# Nanobody variants against a hemerythrin-like protein

A glutamate on a helix of the target, a hemerythrin-like domain-containing protein from Pseudomonadota, hydrogen-bonded to both the backbone and a side chain of the starting nanobody's CDR2 loop. All structures and binding effects described here were computed, and none has been tested experimentally.

Target sequence: MLIVDKFIAAVTPMESEKDRADARAKAFAAAEPGDWLSLVLNHHLELEDALAAIEELSTPGERRDAFKEFSIFLVGHAIAEEGVIYPALAAHSEAGHANMAYSEQAAVKIEMAVLEQLDPLSEEFEDKLEAVKGALLHHMYEEESDWFLALKKNATPADQELMTNRYAEEFDRYTGDMELTDDEDEDEEDGR

Starting binder: EVQLVESGGGLVQPGGSLTLSCAASGSILNHYPMAWYRQAPGKKRELVAGITILGRTLYMDSVKGRFTISRDNAKNSVYLQMNSLRAEDTAVYYCAALDGRPGDPRTEAAYWGQGTLVTVSS

Predicted complex (target, then binder):
Amino acid sequence: MLIVDKFIAAVTPMESEKDRADARAKAFAAAEPGDWLSLVLNHHLELEDALAAIEELSTPGERRDAFKEFSIFLVGHAIAEEGVIYPALAAHSEAGHANMAYSEQAAVKIEMAVLEQLDPLSEEFEDKLEAVKGALLHHMYEEESDWFLALKKNATPADQELMTNRYAEEFDRYTGDMELTDDEDEDEEDGR
Amino acid sequence: EVQLVESGGGLVQPGGSLTLSCAASGSILNHYPMAWYRQAPGKKRELVAGITILGRTLYMDSVKGRFTISRDNAKNSVYLQMNSLRAEDTAVYYCAALDGRPGDPRTEAAYWGQGTLVTVSS
């Protein structure tokens, strides 16, 4: 059984919405304003909001646009976690948790690529989107209820400051690159 | 360090328009939902409009259709376009950065600007 198959089979989270809400509240309470955990949790909230926005739309054009925005944000968030947070998780906590985090995130990214090929009004798209939603919610729950709390406790203040700066930098780099081709002459300073 | 600086407030007649600006330090807009709040004399500070990291907006009913929140990541700025201004819009307006910390987001935010006064009077 491939790890992707195991991940997909868990399309409905076993934890309740209340469990996820309680875990998020606890994670925010452990975070400091502006630190890596606050930044990650804000991104988790945005991912959920962006996903809900896709589900609320009914025209193919609107769904494609919302899905594109969601996909860019998800990949940027994932790149930043995988480059900065998960290595710290392996260094300061358990390598097994880091390995699970990488594997689960990779599976979600693969499913996003499949979704991009589907007709956004098709039953196949709806089914796959629901599976991705369940997998993403469960993944964030594991991070917020356990893995990131342990990391917050165990990492040194210096390492956490580096994680904060690097997480922000990696996310900004990815999302900035994806936006550069659409940013033409919005600054109209003309030197008088 | 997070800094938010509002500008654009002033005196305007009923029916007039103003644009408020909020300059944010660093790349805060990629990492925080942003909002405008206002506080009229003798009243509690209240949410006016919000914008998510991806640019989705929400508005309180009292301003919907008259106010528009927007963002410009290249200038690291958030704006509030206020049209069809009324006397009851008179308040100090605050730019804020939100997070999901426990609390009431209608009155609480992670970071606040110092405010800019808008006065709507004949």

Numbering runs sequentially along each chain, without an antibody scheme. Each design altered the running best, initially the starting binder, and was compared with it.

## CDR1 and CDR2 along the helices

The first design put proline in place of Tyr32 and isoleucine in place of Leu54, and came out far behind in the prediction. Tyr32 had bonded to the backbone of target Gly34, while Leu54 had rested against target Glu46 and Phe73. The variant could not be placed reliably, so contacts could not explain the loss.

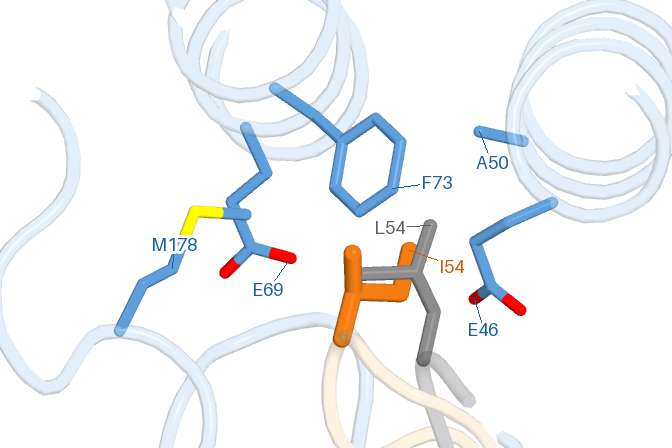
Isoleucine in place of Leu54 near target Glu46 and Phe73, with the old side chain gray, the new one orange and target residues blue. The close-ups each come from a single predicted structure, whose polar contacts are dashed; some don't hold up in repeat predictions, and the text doesn't count them.

With phenylalanine in place of His31, predicted affinity was much higher. Histidine had hydrogen-bonded to target His43 and Asp172. Phenylalanine packed against both instead, kept the contacts with target Leu39, Ala168 and Phe171, and also reached Tyr167. This largely hydrophobic pocket apparently preferred a nonpolar ring. The design became the running best.

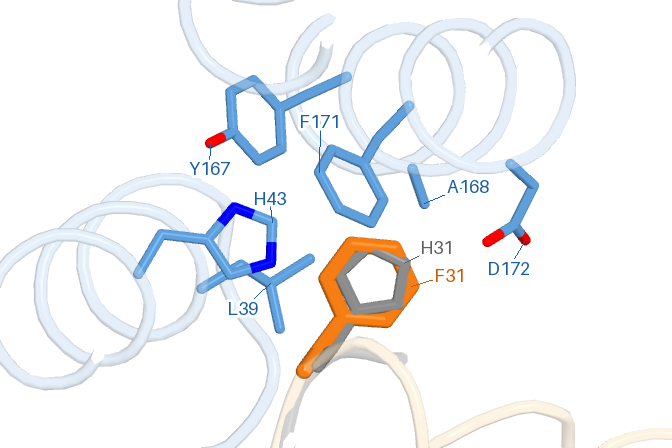
Phenylalanine in place of His31 among target Leu39, His43, Tyr167 and Phe171.

Threonine in place of Phe31 was predicted to be very harmful. No dependable binding arrangement emerged, but a short, polar side chain would probably leave much of the ring's pocket empty.

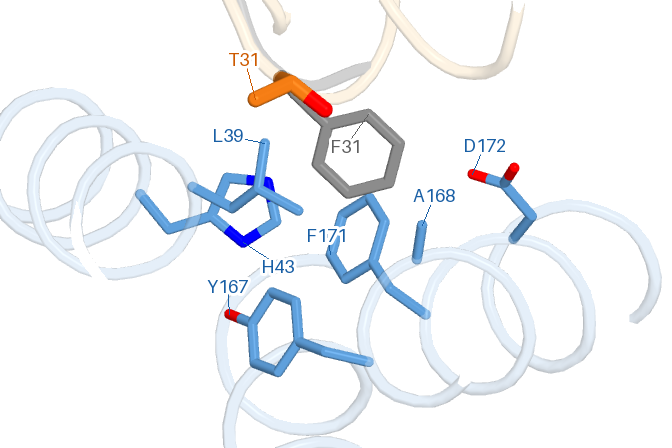
Threonine in place of Phe31 near target Leu39, Tyr167 and Phe171.

Histidine in place of Ser27, with phenylalanine in place of Asn30, made a poorer predicted binder. His27 gained a hydrogen bond to target Asp172, but Phe30 could not supply the one asparagine had made. Binder Tyr32 also lost its bond to target Gly34, suggesting that the added bulk shifted the loop.

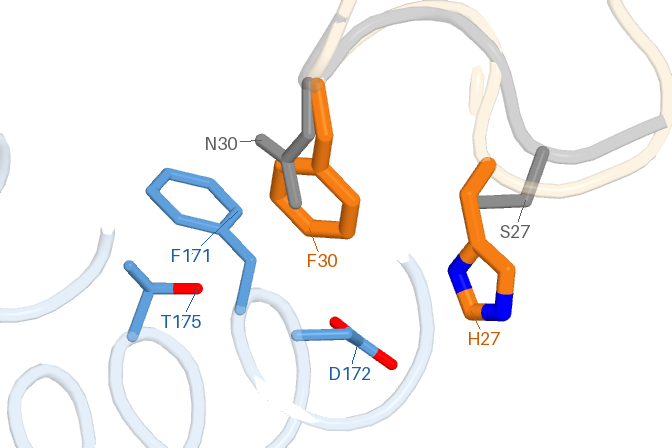
Phenylalanine in place of Asn30 and histidine in place of Ser27 near target Phe171 and Asp172.

Valine in place of Arg56 lowered predicted affinity sharply. Arginine had formed salt bridges with target Asp49 and Glu56, whereas valine made no lasting contact, and the backbone of binder Ile53 let go of target Glu46. Length and positive charge both seemed useful on this acidic surface.

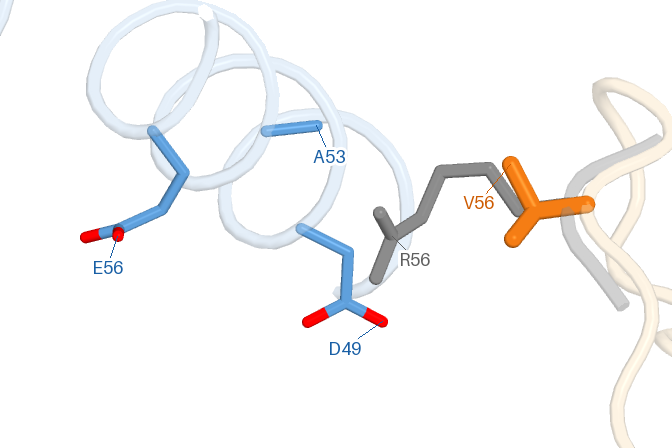
Valine in place of Arg56 near target Asp49, Ala53 and Glu56.

A design with histidine in place of Phe31 and serine in place of Thr52 came out behind in the prediction. Serine preserved threonine's hydrogen bond to target Glu46. Histidine recovered its polar bonds but no longer touched target Tyr167, and the earlier single swap made it the likelier cause.

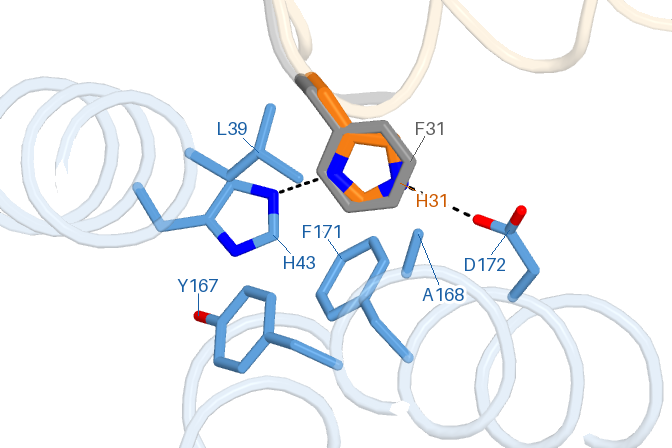
Histidine in place of Phe31 near target His43, Tyr167 and Asp172.

## The loops around target Asn42, Glu46 and Asp172

Serine in place of Thr52, together with glutamine in place of Gly100, was predicted to be beneficial. Serine again bonded to target Glu46. Where glycine had only grazed the surface, glutamine lay against target Phe28 and Leu45, and its backbone bonded to target Asn42. Binder Pro33 and Leu98 also engaged that asparagine, and binder Tyr32 bonded to target Ser38. Closer seating of CDR3 was a plausible explanation, although neither swap was made alone. Both entered the running best.

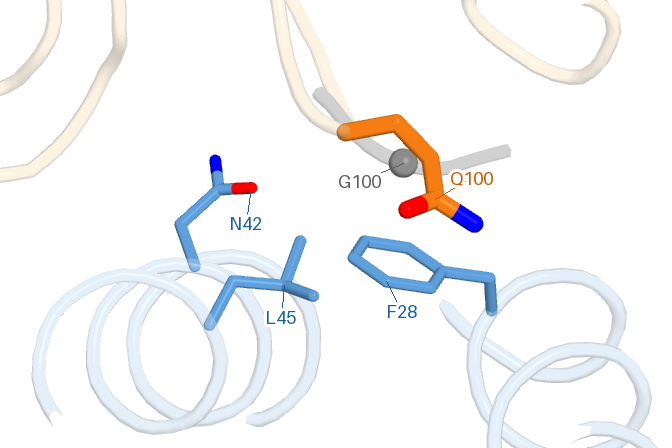
Glutamine in place of Gly100 near target Phe28, Asn42 and Leu45.

Glutamate in place of Leu54 and valine in place of Gln100 gave a much poorer predicted binder. Glu54 brought a negative charge beside target Glu46, which lost its bond to binder Ser52. Valine touched target Leu45 but gave up Phe28 and Asn42. Repulsion and lost packing may both have contributed.

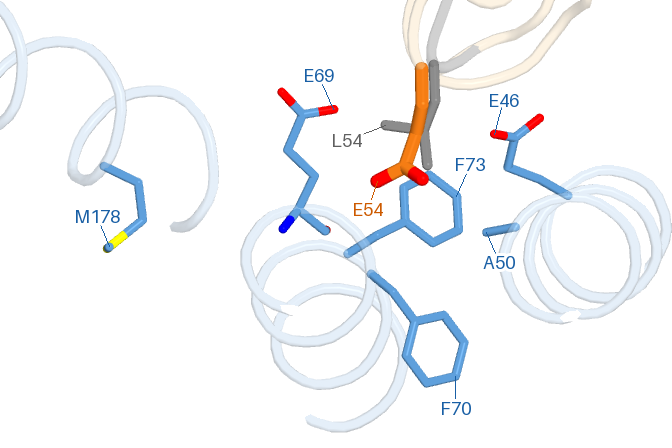
Glutamate in place of Leu54 near target Glu46, Glu69 and Phe73.

Asparagine in place of Asp99 was predicted to be neutral. Either side chain leaned on target Phe28, so the charge appeared dispensable, and binder Tyr32 lost its bond to target Ser38 at no evident cost. The running best kept aspartate.

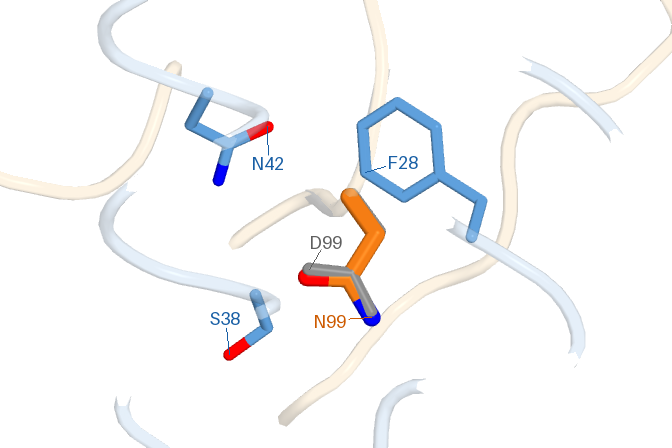
Asparagine in place of Asp99 near target Phe28, Ser38 and Asn42.

With glutamine in place of Ser27 and asparagine in place of Leu54, predicted affinity was lower. Glutamine lacked serine's hydrogen bond to target Asp172. Asn54 added a bond to target Glu46 while binder Ser52 lost its own, so the extra polarity may have gained little.

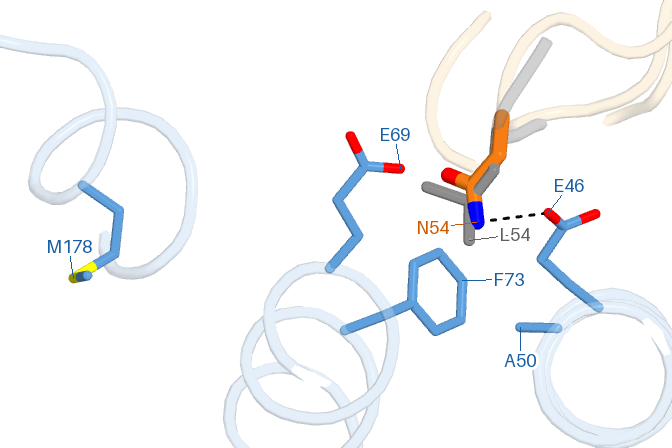
Asparagine in place of Leu54 near target Glu46 and Phe73.

Pairing phenylalanine in place of Ser27 with alanine in place of Tyr111 was predicted to be deleterious. Serine had bonded to target Asp172, and tyrosine had brushed target Pro33 and Gly34. Neither replacement stayed in contact. CDR1 also lost backbone bonds to target Asn42 and His43, which suggested a displaced loop.

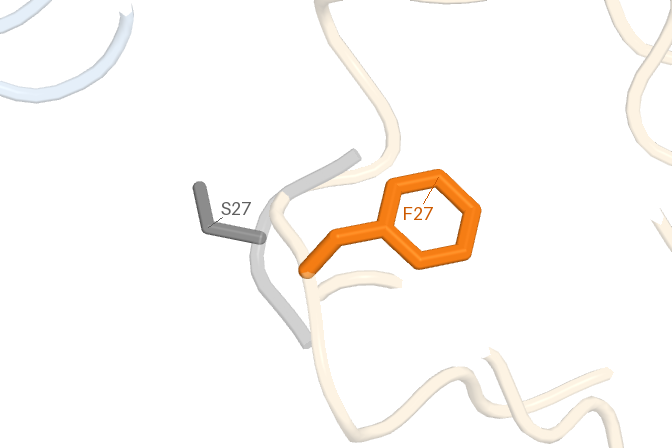
Phenylalanine in place of Ser27, with the old binder laid onto the new pose.

Lysine in place of Leu54 and leucine in place of Arg56 left the design behind in the prediction. Despite its complementary charge, lysine formed no salt bridge with target Glu46, and the backbone bond to that residue disappeared along with packing against target Glu69 and Phe73. Arg56 had made only glancing contact in the running best's model, and Leu56 made none that persisted.

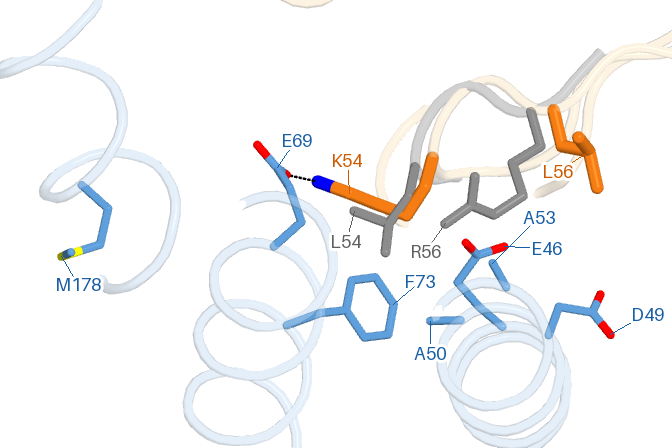
Lysine in place of Leu54 and leucine in place of Arg56 near target Glu46, Asp49 and Phe73.

Leucine in place of Ile53, combined with isoleucine in place of Leu54, was predicted to be strongly deleterious. Leu53 kept most of the old contacts. Ile54 touched target Ala50 and Phe73 but lost the backbone bond to target Glu46, and binder Ser52 lost its bond there too. Merely moving the side-chain branch points seemed to disturb the loop's fit, despite new contacts from binder Arg56.

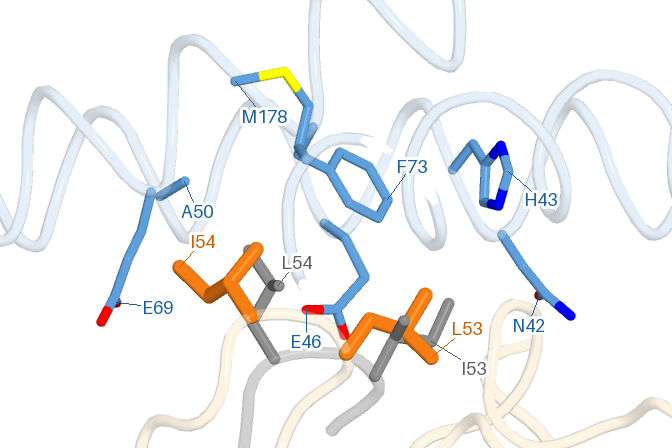
Isoleucine in place of Leu54 and leucine in place of Ile53 near target Glu46, Ala50 and Phe73.

Leucine in place of Gln100 came out far behind in the prediction. It scarcely reached target Phe28, Asn42 and Leu45, all of which glutamine had engaged. Binder Arg101 and Pro102 took up contact with target Phe28 without making up the difference. Glutamine's longer, slimmer shape or its polar tip may have helped seat the loop.

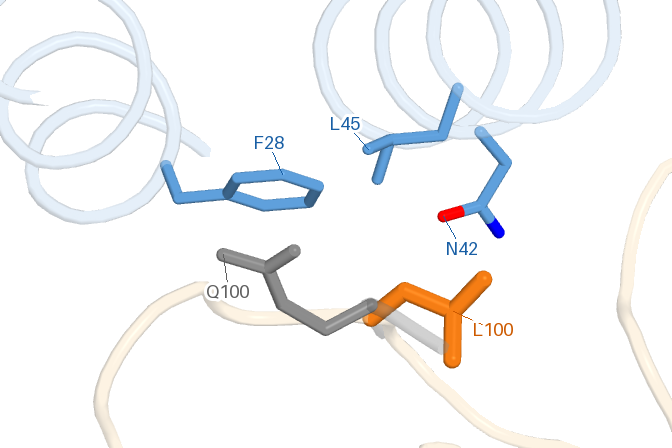
Leucine in place of Gln100 near target Phe28, Asn42 and Leu45.

Tryptophan in place of Leu54 and tyrosine in place of Arg101 produced much lower predicted affinity. Tryptophan kept leucine's contacts and added target Ala50 and Phe70. Tyrosine bonded to the backbone of target Leu45 but forfeited salt bridges with target Glu48 and Asp49. The lost charge may have outweighed the extra packing, though the two effects were not separated.

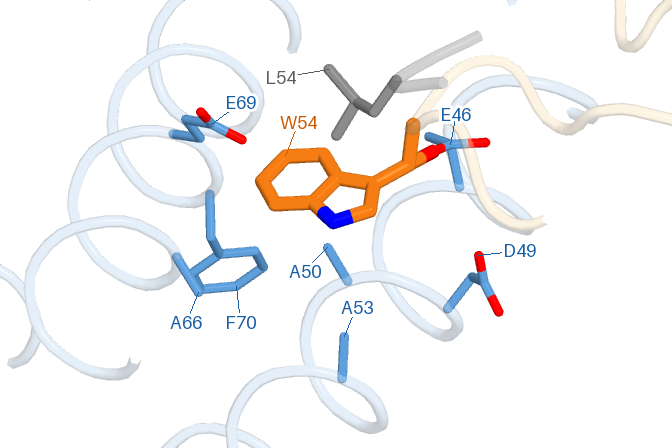
Tryptophan in place of Leu54 near target Glu46, Ala50 and Phe70.

## The CDR3 edge and the CDR1 pocket

Leucine in place of Asp99 and tryptophan in place of Tyr111 made a better predicted binder. Leucine retained the contact with target Phe28 and added Ser38, while tryptophan settled onto target Pro33 and Gly34, which tyrosine had only skimmed. Together they probably buried more nonpolar surface, although binder Ser27 lost its bond to target Asp172. Both swaps joined the running best.

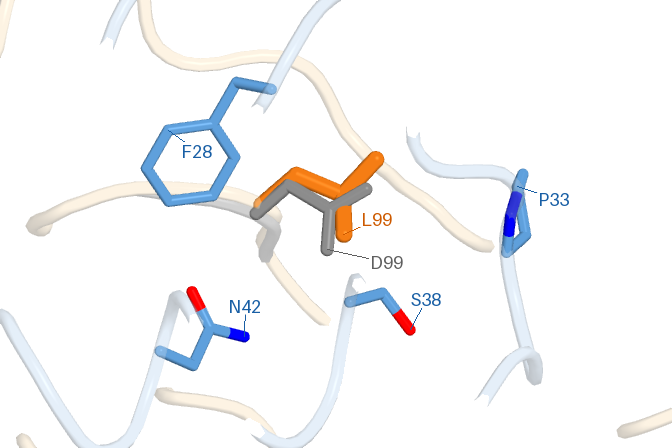
Leucine in place of Asp99 near target Phe28 and Ser38.

Histidine in place of Phe31, alongside asparagine in place of Leu99, was predicted to be harmful. Histidine regained its side-chain hydrogen bonds but lost the contact with target Tyr167 and the backbone bond to target Asn42. Asparagine no longer reached target Ser38, and binder Arg56 lost its salt bridge to target Asp49. The result fitted the pocket's apparent preference for phenylalanine, though both swaps may have mattered.

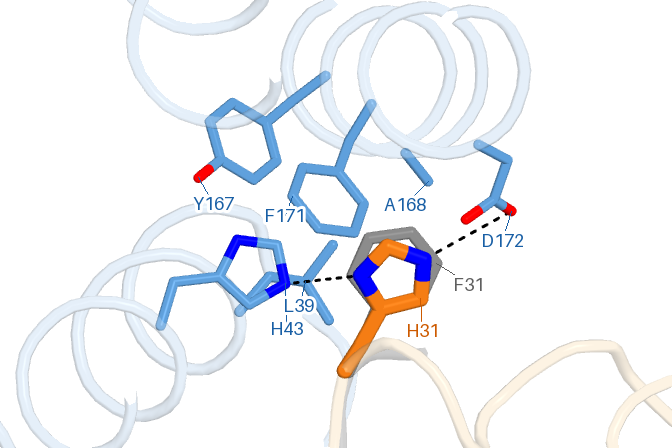
Histidine in place of Phe31 among target Leu39, His43, Tyr167 and Asp172.

## The whole interface

The overall best design carried Phe31, Ser52, Leu99, Gln100 and Trp111. It came out far ahead of the start in the prediction, with a confidently modeled interface.

Final binder: EVQLVESGGGLVQPGGSLTLSCAASGSILNFYPMAWYRQAPGKKRELVAGISILGRTLYMDSVKGRFTISRDNAKNSVYLQMNSLRAEDTAVYYCAALLQRPGDPRTEAAWWGQGTLVTVSS

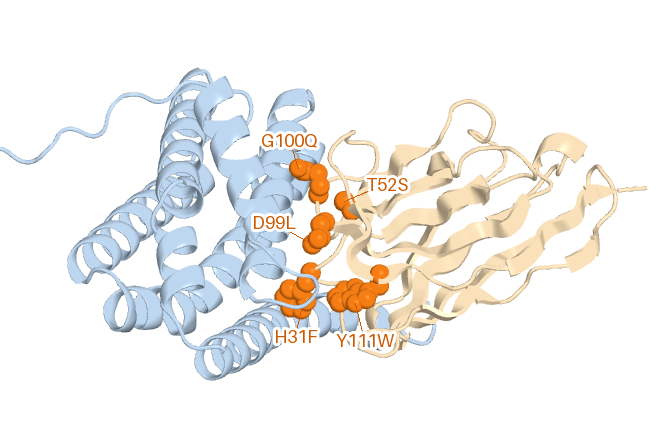
The final complex, with the target pale blue, the binder pale orange and side chains that differ from the start as orange spheres.

In CDR1, the predictions favored a nonpolar aromatic ring at position 31, flanked by hydrogen-bonding Asn30 and Tyr32. In CDR2, they favored a small hydroxyl at 52, then Ile53 and Leu54 presenting their backbone to target Glu46. In CDR3, they favored glutamine at 100 and, as a pair, leucine at 99 and tryptophan at 111. Binder arginines at 56 and 101 complemented the acidic patch around target Asp49. The predictions argued against histidine or threonine at 31, aliphatic residues at 100 and removal of those arginines. Every design that replaced Ser27 or Leu54 also fell behind, although each carried a second swap.